A nanobody against ribosomal protein S20

The surface this nanobody covered was a patchwork of helices and loops, with small hydrophobic side chains lying among lysines and arginines. It belongs to ribosomal protein S20 from a marine sediment metagenome, and the sequence used may be just one domain of the protein. All structures and binding effects described here were predicted by computer, and none was measured at the bench.

Target sequence: MARRRRTIFFPPKSPRLARAISITSPEQFRKSISRVRKLKGISSTTKKRALVLAKNRAAAQLKRKTLSTGERRQFTAITKIKIPKL

Starting nanobody: DVQLQASGGGSVQAGGSLRLSCVASQNIVKKYFMGWYRQVPGSQRERVALIFGDGTNYAGSVEGRFTISRDNAKNSIYLQMNNLKPEDSAVYYCRAESVYDYWGQGTQVTVSS

Co-folded model of the target and the binder:
């Protein structure tokens, strides 16, 4: 099943958001929220969409066959982090 | 936008070595899932190696022979390929995956008997 075709719309990619957001650990994702909040010239809606997309990508990693227990724990933790008002 | 530029492919005899490089145009390598994938004609791309945080993961067919590494200062990842076999012949792609999903151009690896 082609996941890309089923998505009606992906937000436009932003180099500033690409550089600000990391899903390598829960700690890095929390730092990402802080960095994204500080970005000027990007709407709160665009910021939230990017952080939600990052969480969805972390959740997608949980479906992989070759995921260690440590990796699974970290991605699960990221999916539980609430995105505050931006 | 972010671009990934893969290089280092070539032709080598079985038992030989090659080192692939992938440079990102933005400072993302520390923050992203970075990986190498390969594809032979008629097949889907398969994951060869992944570097994530402080950990690495390899396909069983390459474990012990291939090593992925990262240089955050150069915004690059590498794939050291040792003891190459004809079945390692493929186009190799680097991938950066996080909030966005980026693929590099392929670099051809050809291993002769």
């Amino acid at each position: 099943m082609a996941r890309r075709r089923r998505t009606i719309f992906f937000p436009p990619k932003s180099p500033r958001l690409a550089r600000a957001i990391s899903i390598t650990s829960p700690e890095q994702f929390r730092k990402s929220i802080s960095r994204v909040r500080k970005l000027k010239g990007i709407s709160s809606t665009t910021k939230k969409r990017a952080l939600v997309l990052a969480k969805n990508r972390a959740a997608a990693q949980l479906k992989r066959k070759t995921l260690s227990t440590g990796e699974r724990r970290q991605f699960t933790a990221i999916t539980k982090i609430k995105i505050p008002k931006l | 936008d972010v671009q990934l530029q893969a290089s280092g492919g070539g032709s080598v005899q079985a038992g030989g070595s090659l080192r692939l490089s992938c440079v990102a145009s933005q400072n993302i390598v520390k923050k992203y899932f970075m990986g190498w994938y390969r594809q032979v004609p008629g097949s889907q791309r398969e994951r060869v190696a992944l570097i994530f945080g402080d950990g690495t993961n390899y396909a069983g067919s390459v474990e012990g022979r291939f090593t992925i590494s990262r240089d955050n200062a150069k915004n690059s990842i590498y794939l050291q390929m040792n003891n190459l076999k004809p079945e390692d012949s493929a186009v190799y792609y680097c991938r950066a995956e996080s909030v966005y999903d980026y693929w590099g151009q392929g670099t051809q690896v050809t291993v002769s008997s």

Both chains are numbered sequentially, without an antibody numbering scheme. On the target, the site took in a helical stretch from P15 to R19, flanked by the loop residues K13, S14 and I21 to T24. It continued across a helical face from A50 to Q61, and on to R64, E71 and F75. The starting nanobody could not be placed on the target with confidence.

Introduced into this binder, N27→T/F33→V/N57→S was a predicted improvement. A credible complex now appeared, with V33 in CDR1 lying against the target's I23 and F75, two natural partners for a hydrophobic side chain. T27 in CDR1 only grazed the target's R19, and S57 in CDR2 only grazed its T66 and E71. Valine made the most substantial contact, but the three arrived together and none could be credited alone. All were carried forward.

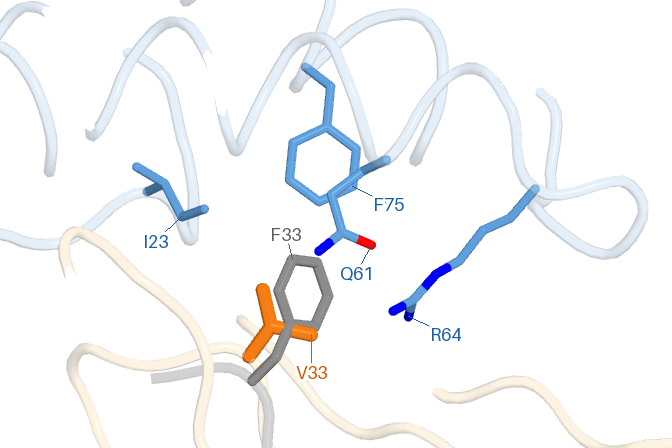
F33→V near the target's I23, Q61, R64 and F75, with the old side chain gray, the new one orange and target residues blue, as in all the close-ups. Only one of the repeated predictions is pictured each time, with dashes for its possible hydrogen bonds; the text counts only contacts that most of the models share.

When Y32→G was put into CDR1, predicted affinity rose. The tyrosine had rested on the target's A18 and hydrogen-bonded to its backbone, whereas glycine merely brushed I23 and T24. The neighbors, however, rearranged. The binder's I28 took over the contact with A18, its K31 traded a hydrogen bond to the target's S22 for a backbone-to-backbone bond with I23, and its V33 moved from I23 to Q61. The binder's S98 also lost a hydrogen bond to the backbone of the target's I21. Removing the ring probably let the loop settle better, and the glycine was kept.

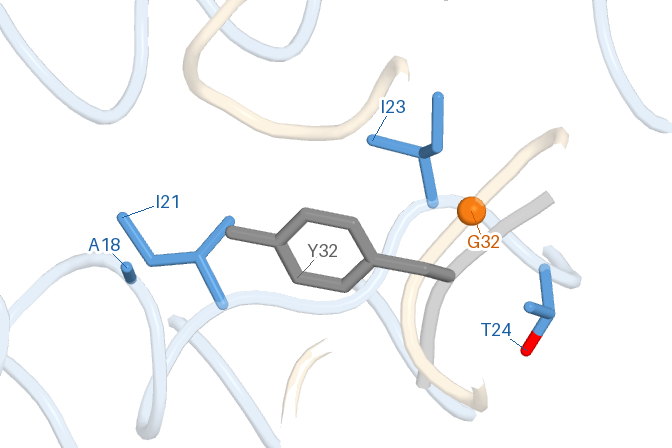
Y32→G with the target's A18, I21, I23 and T24.

Set against the best design so far, K30→R/G55→S was computed to bind better. Position 30 in CDR1 stayed positively charged and stayed at the fringe of the target's S22 and T24. In CDR2, where glycine had hardly reached the target's E71, serine lay against it and made a hydrogen bond. A hydroxyl suits a carboxylate, so this was the likelier source of the gain, although it was not tested separately. Both substitutions were retained.

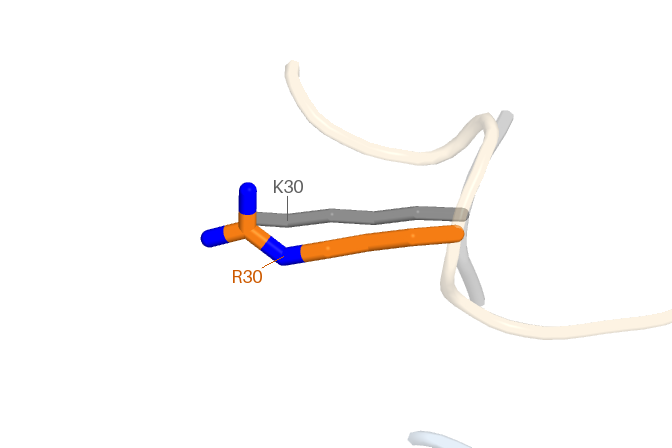
K30→R, with no target residue near enough to be drawn.

E97→G/Y100→R, in CDR3, seemed to hurt predicted binding severely, and no reliable pose remained. E97 had hydrogen-bonded to the target's Q61. Y100 had spread across its K13, S14, A18 and L53 while hydrogen-bonding to the backbone of S14. Arginine would bring positive charge to an already basic surface, and glycine has no side chain to reach Q61. Either could have done the damage, and neither was kept.

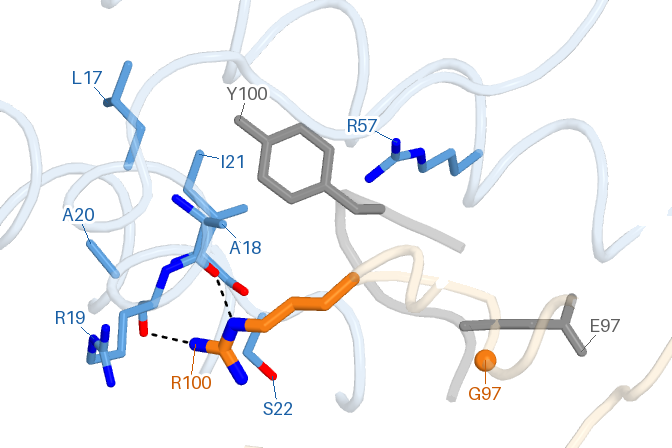
E97→G/Y100→R with the target's L17 to S22 and R57.

The CDR3 pair Y100→I/Y102→I was a large setback for modelled binding, again leaving the complex uncertain. Besides the broad contacts of Y100, the design gave up the ring of Y102, which had lain on the target's K13. Isoleucine is hydrophobic, but it has neither a flat face to put along a lysine nor a hydroxyl for hydrogen bonding. This suggested that greasiness alone was insufficient at one or both positions. The tyrosines stayed.

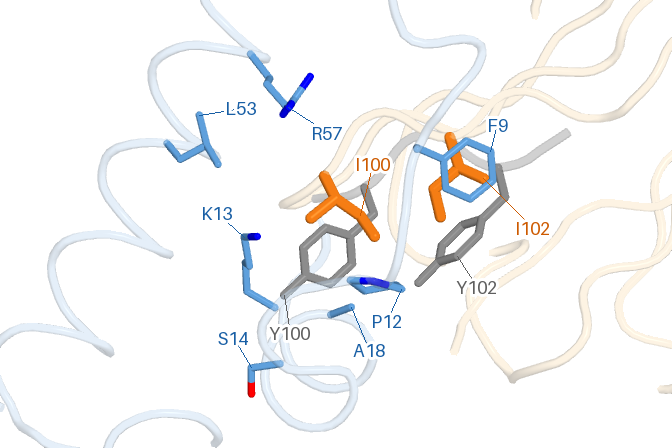
Y100→I/Y102→I with target residues including K13, S14, A18 and L53.

With G32→E in the binder, expected affinity fell sharply and the nanobody no longer had a dependable placement. Glycine had sat just within reach of the target's I23 and T24. Since it had now outperformed both tyrosine and glutamate, the loop probably needed either the space or the backbone freedom that glycine allows. G32 remained.

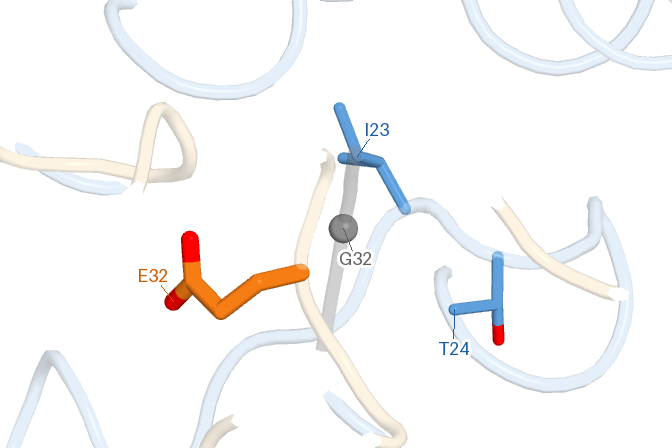
G32→E beside the target's I23 and T24.

Compared with the best design so far, L50→D/D101→E came out worse in the prediction. L50 in CDR2 had leaned on the target's R64, and aspartate made no lasting contact despite its complementary charge. Position 101 in CDR3 kept its backbone hydrogen bond to the target's K13. Elsewhere in CDR2, F52 and S55 lost their packing against the target's E71, and S57 lost a hydrogen bond to R64. New contacts, from the binder's F52 to I23 and a salt bridge from its E97 to the target's R57, evidently did not compensate. Losing the leucine may have unsettled CDR2, and the pair was dropped.

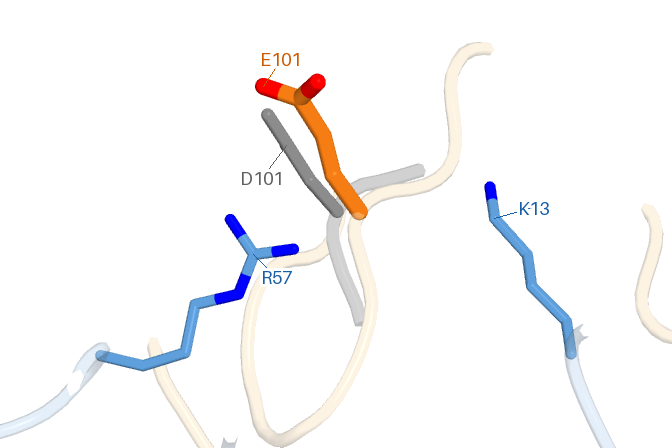
D101→E with the target's K13 and R57.

V99→W/Y100→I appeared very harmful to computed binding, with no trustworthy complex left. V99 in CDR3 had nestled among the target's A18, I21, A50, L53 and A54, a hydrophobic patch that tryptophan might well overfill. Because the contacts of Y100 were disturbed at the same time, the blame could not be divided. The design was set aside.

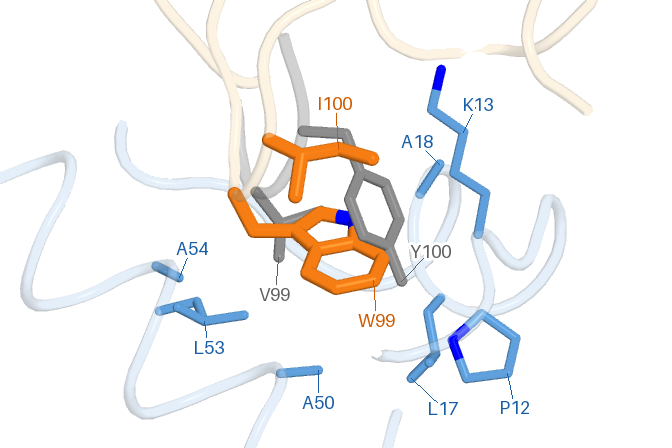
V99→W/Y100→I with target residues including L17, A18, A50, L53 and A54.

On its own, E97→H was a setback for predicted binding. Histidine preserved the hydrogen bond to the target's Q61 and added packing against its R57, so the contacts did not explain the decline. Losing a negative charge near that arginine may have contributed. Glutamate stayed in place.

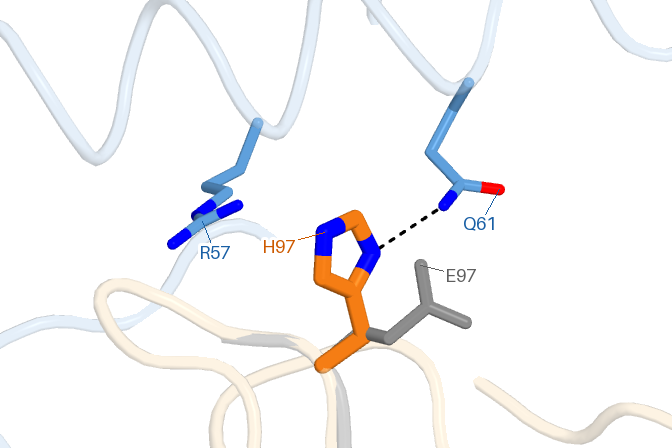
E97→H with the target's R57 and Q61.

When Q26→W/V99→F went into the binder, modelled affinity dropped steeply. Q26 in CDR1 had lain on the target's P15 and R19 and hydrogen-bonded to R19. Tryptophan touched A18 and R19 but lost both the bond and the proline contact. F99 reached all of valine's partners and L17 as well, yet the binder's Y100 came off L53, its I28 came off A18 and its F52 came off T24. Its K31 and V33 picked up other contacts, but the larger rings seemed to have displaced their neighbors. Neither was carried forward.

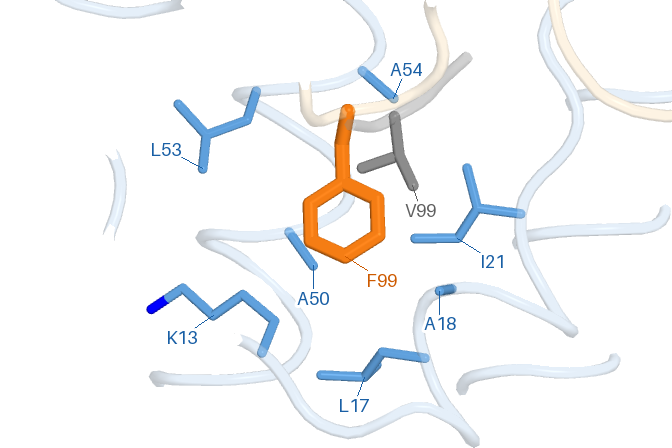
V99→F with the target's K13, L17, A18, I21, A50, L53 and A54.

V99→F alone was computed to be far worse than the best design so far, and this time the pose itself was in doubt. Phenylalanine was therefore enough to cause a large predicted loss. Together with the tryptophan design, this suggested that the hollow around the target's A50, L53 and A54 had room for valine but not for an aromatic ring. Valine was retained.

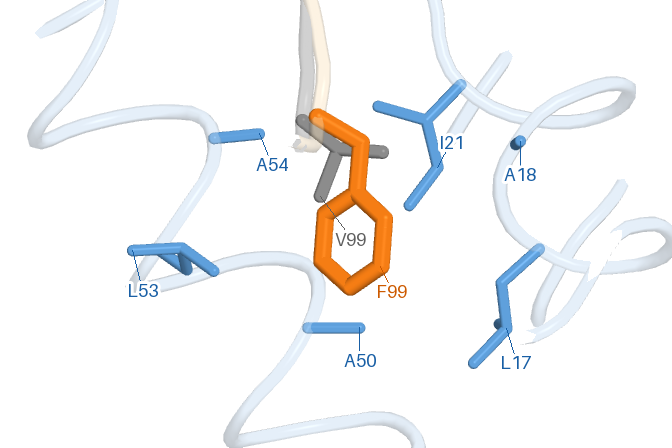
V99→F among the target's L17, A18, I21, A50, L53 and A54.

I28→Y seemed to damage predicted binding badly. Tyrosine still lay on the target's A18, as isoleucine had, but the binder's Q26 lost its contact with P15 and its hydrogen bond to R19. Farther away, the binder's S57 lost its bond to R64. The extra bulk probably pushed CDR1 out of register, so I28 stayed.

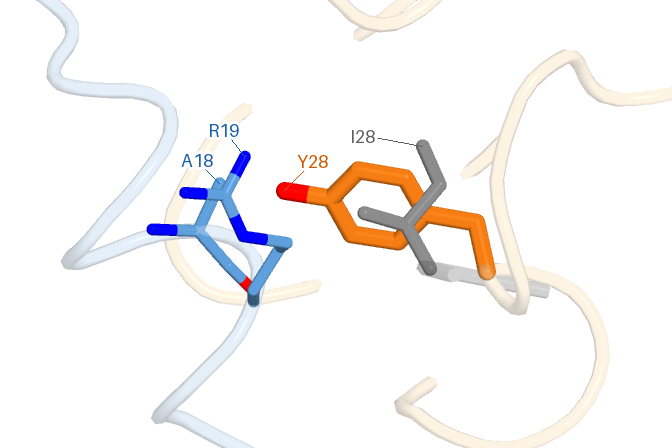
I28→Y with the target's A18 and R19.

Introduced into CDR1, Q26→H was unfavorable for modelled binding. Histidine still hydrogen-bonded to the target's R19 but no longer packed against it or P15, and a new contact between the binder's framework R47 and the target's R64 did not make up for that. Glutamine, which was kept, apparently supplied packing and hydrogen bonding together in a way neither ring had managed.

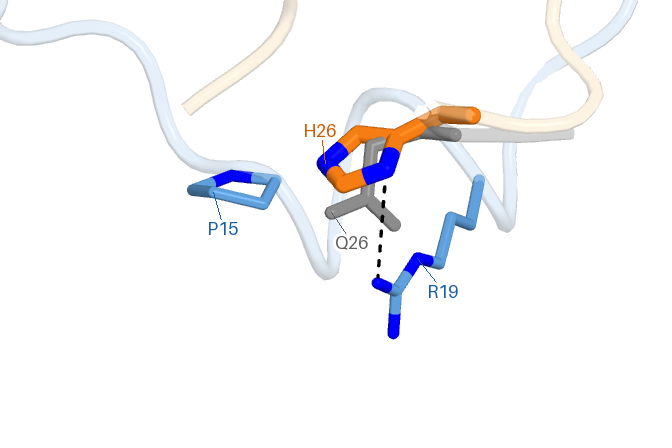
Q26→H with the target's P15 and R19.

With T27→S in the binder, predicted affinity held about level. Both side chains only skimmed the target's R19, so threonine's extra methyl group presumably had little to do. The best design so far kept T27.

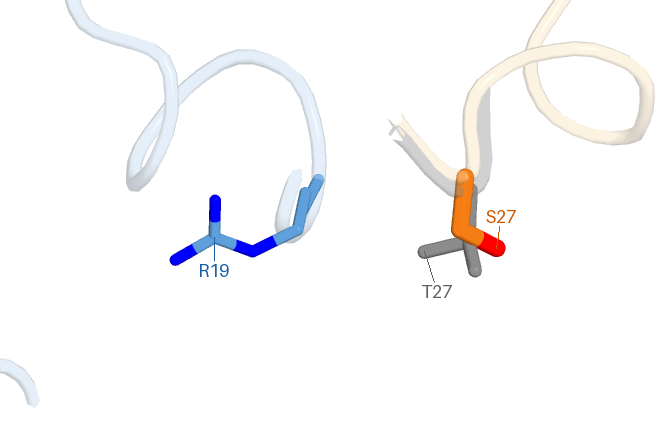
T27→S near the target's R19.

Relative to the best design so far, F52→G/E97→Y was predicted to bind better. F52 in CDR2 had lain against the target's T24, E71 and F75, and glycine gave up nearly all of that, retaining only a faint contact with E71. In CDR3, tyrosine exchanged glutamate's hydrogen bond to Q61 for one to the backbone of the target's R57, and packed along I23, R57 and Q61. The gain could have come from this broader contact or from relief of crowding in CDR2. Both substitutions were carried forward.

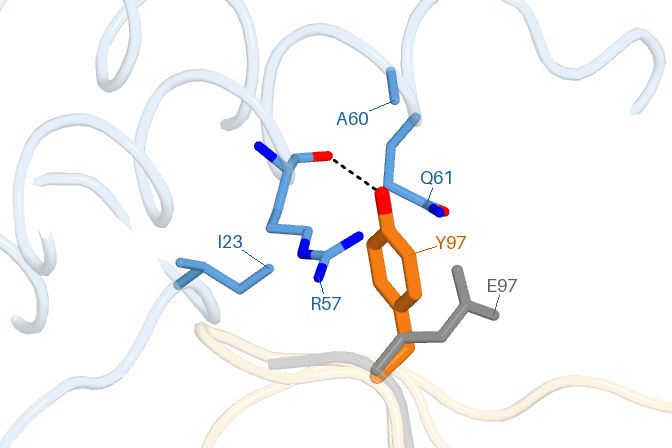
E97→Y with the target's I23, R57, A60 and Q61.

T27→N/Y97→E seemed to matter little for computed binding. Asparagine skimmed the target's R19 just as threonine had, and glutamate recovered its hydrogen bond to Q61 while forfeiting the tyrosine's packing. That so much contact could go at so little cost hinted that F52→G had contributed to the previous gain, though it was never tried alone. T27 and Y97 were left in place.

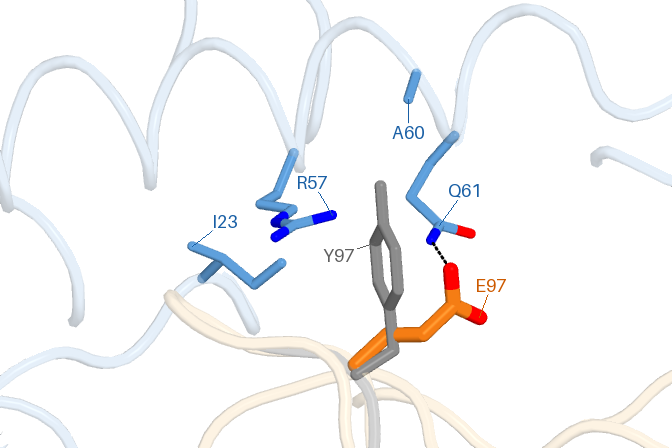
Y97→E with the target's I23, R57, A60 and Q61.

The best design overall thus carried N27→T/K30→R/Y32→G/F33→V/F52→G/G55→S/N57→S/E97→Y. It was predicted to bind far better than the starting nanobody, and its interface was modelled with confidence.

Final nanobody: DVQLQASGGGSVQAGGSLRLSCVASQTIVRKGVMGWYRQVPGSQRERVALIGGDSTSYAGSVEGRFTISRDNAKNSIYLQMNNLKPEDSAVYYCRAYSVYDYWGQGTQVTVSS

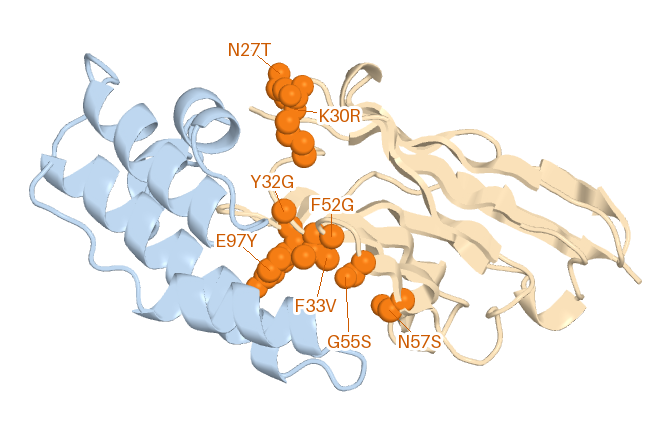
The whole final complex, with the target pale blue, the binder pale orange and the side chains that differ from the start shown as orange spheres.

For this target, the predictions favored a CDR3 with a compact hydrophobic residue, V99, against the target's I21, A50, L53 and A54. Beside it they favored Y100 spanning the target's K13, S14, A18 and L53, and Y102 on K13, although those tyrosines were only ever replaced along with other residues. Binder position 97 did comparably well with tyrosine or glutamate facing the target's Q61, and less well with histidine.

In CDR1 they favored Q26 on the target's P15 and R19, I28 on its A18, and glycine at 32, with K31 pairing its backbone with the target's I23 and V33 resting on Q61. Position 27 tolerated the small polar residues tried. In CDR2, the preferred design had L50 on the target's R64, S55 on its E71 and glycine at 52. The predictions argued against aromatic rings at binder positions 26, 28 and 99, against tyrosine or glutamate at 32, and against assuming that an extra contact or an opposite charge would improve the fit.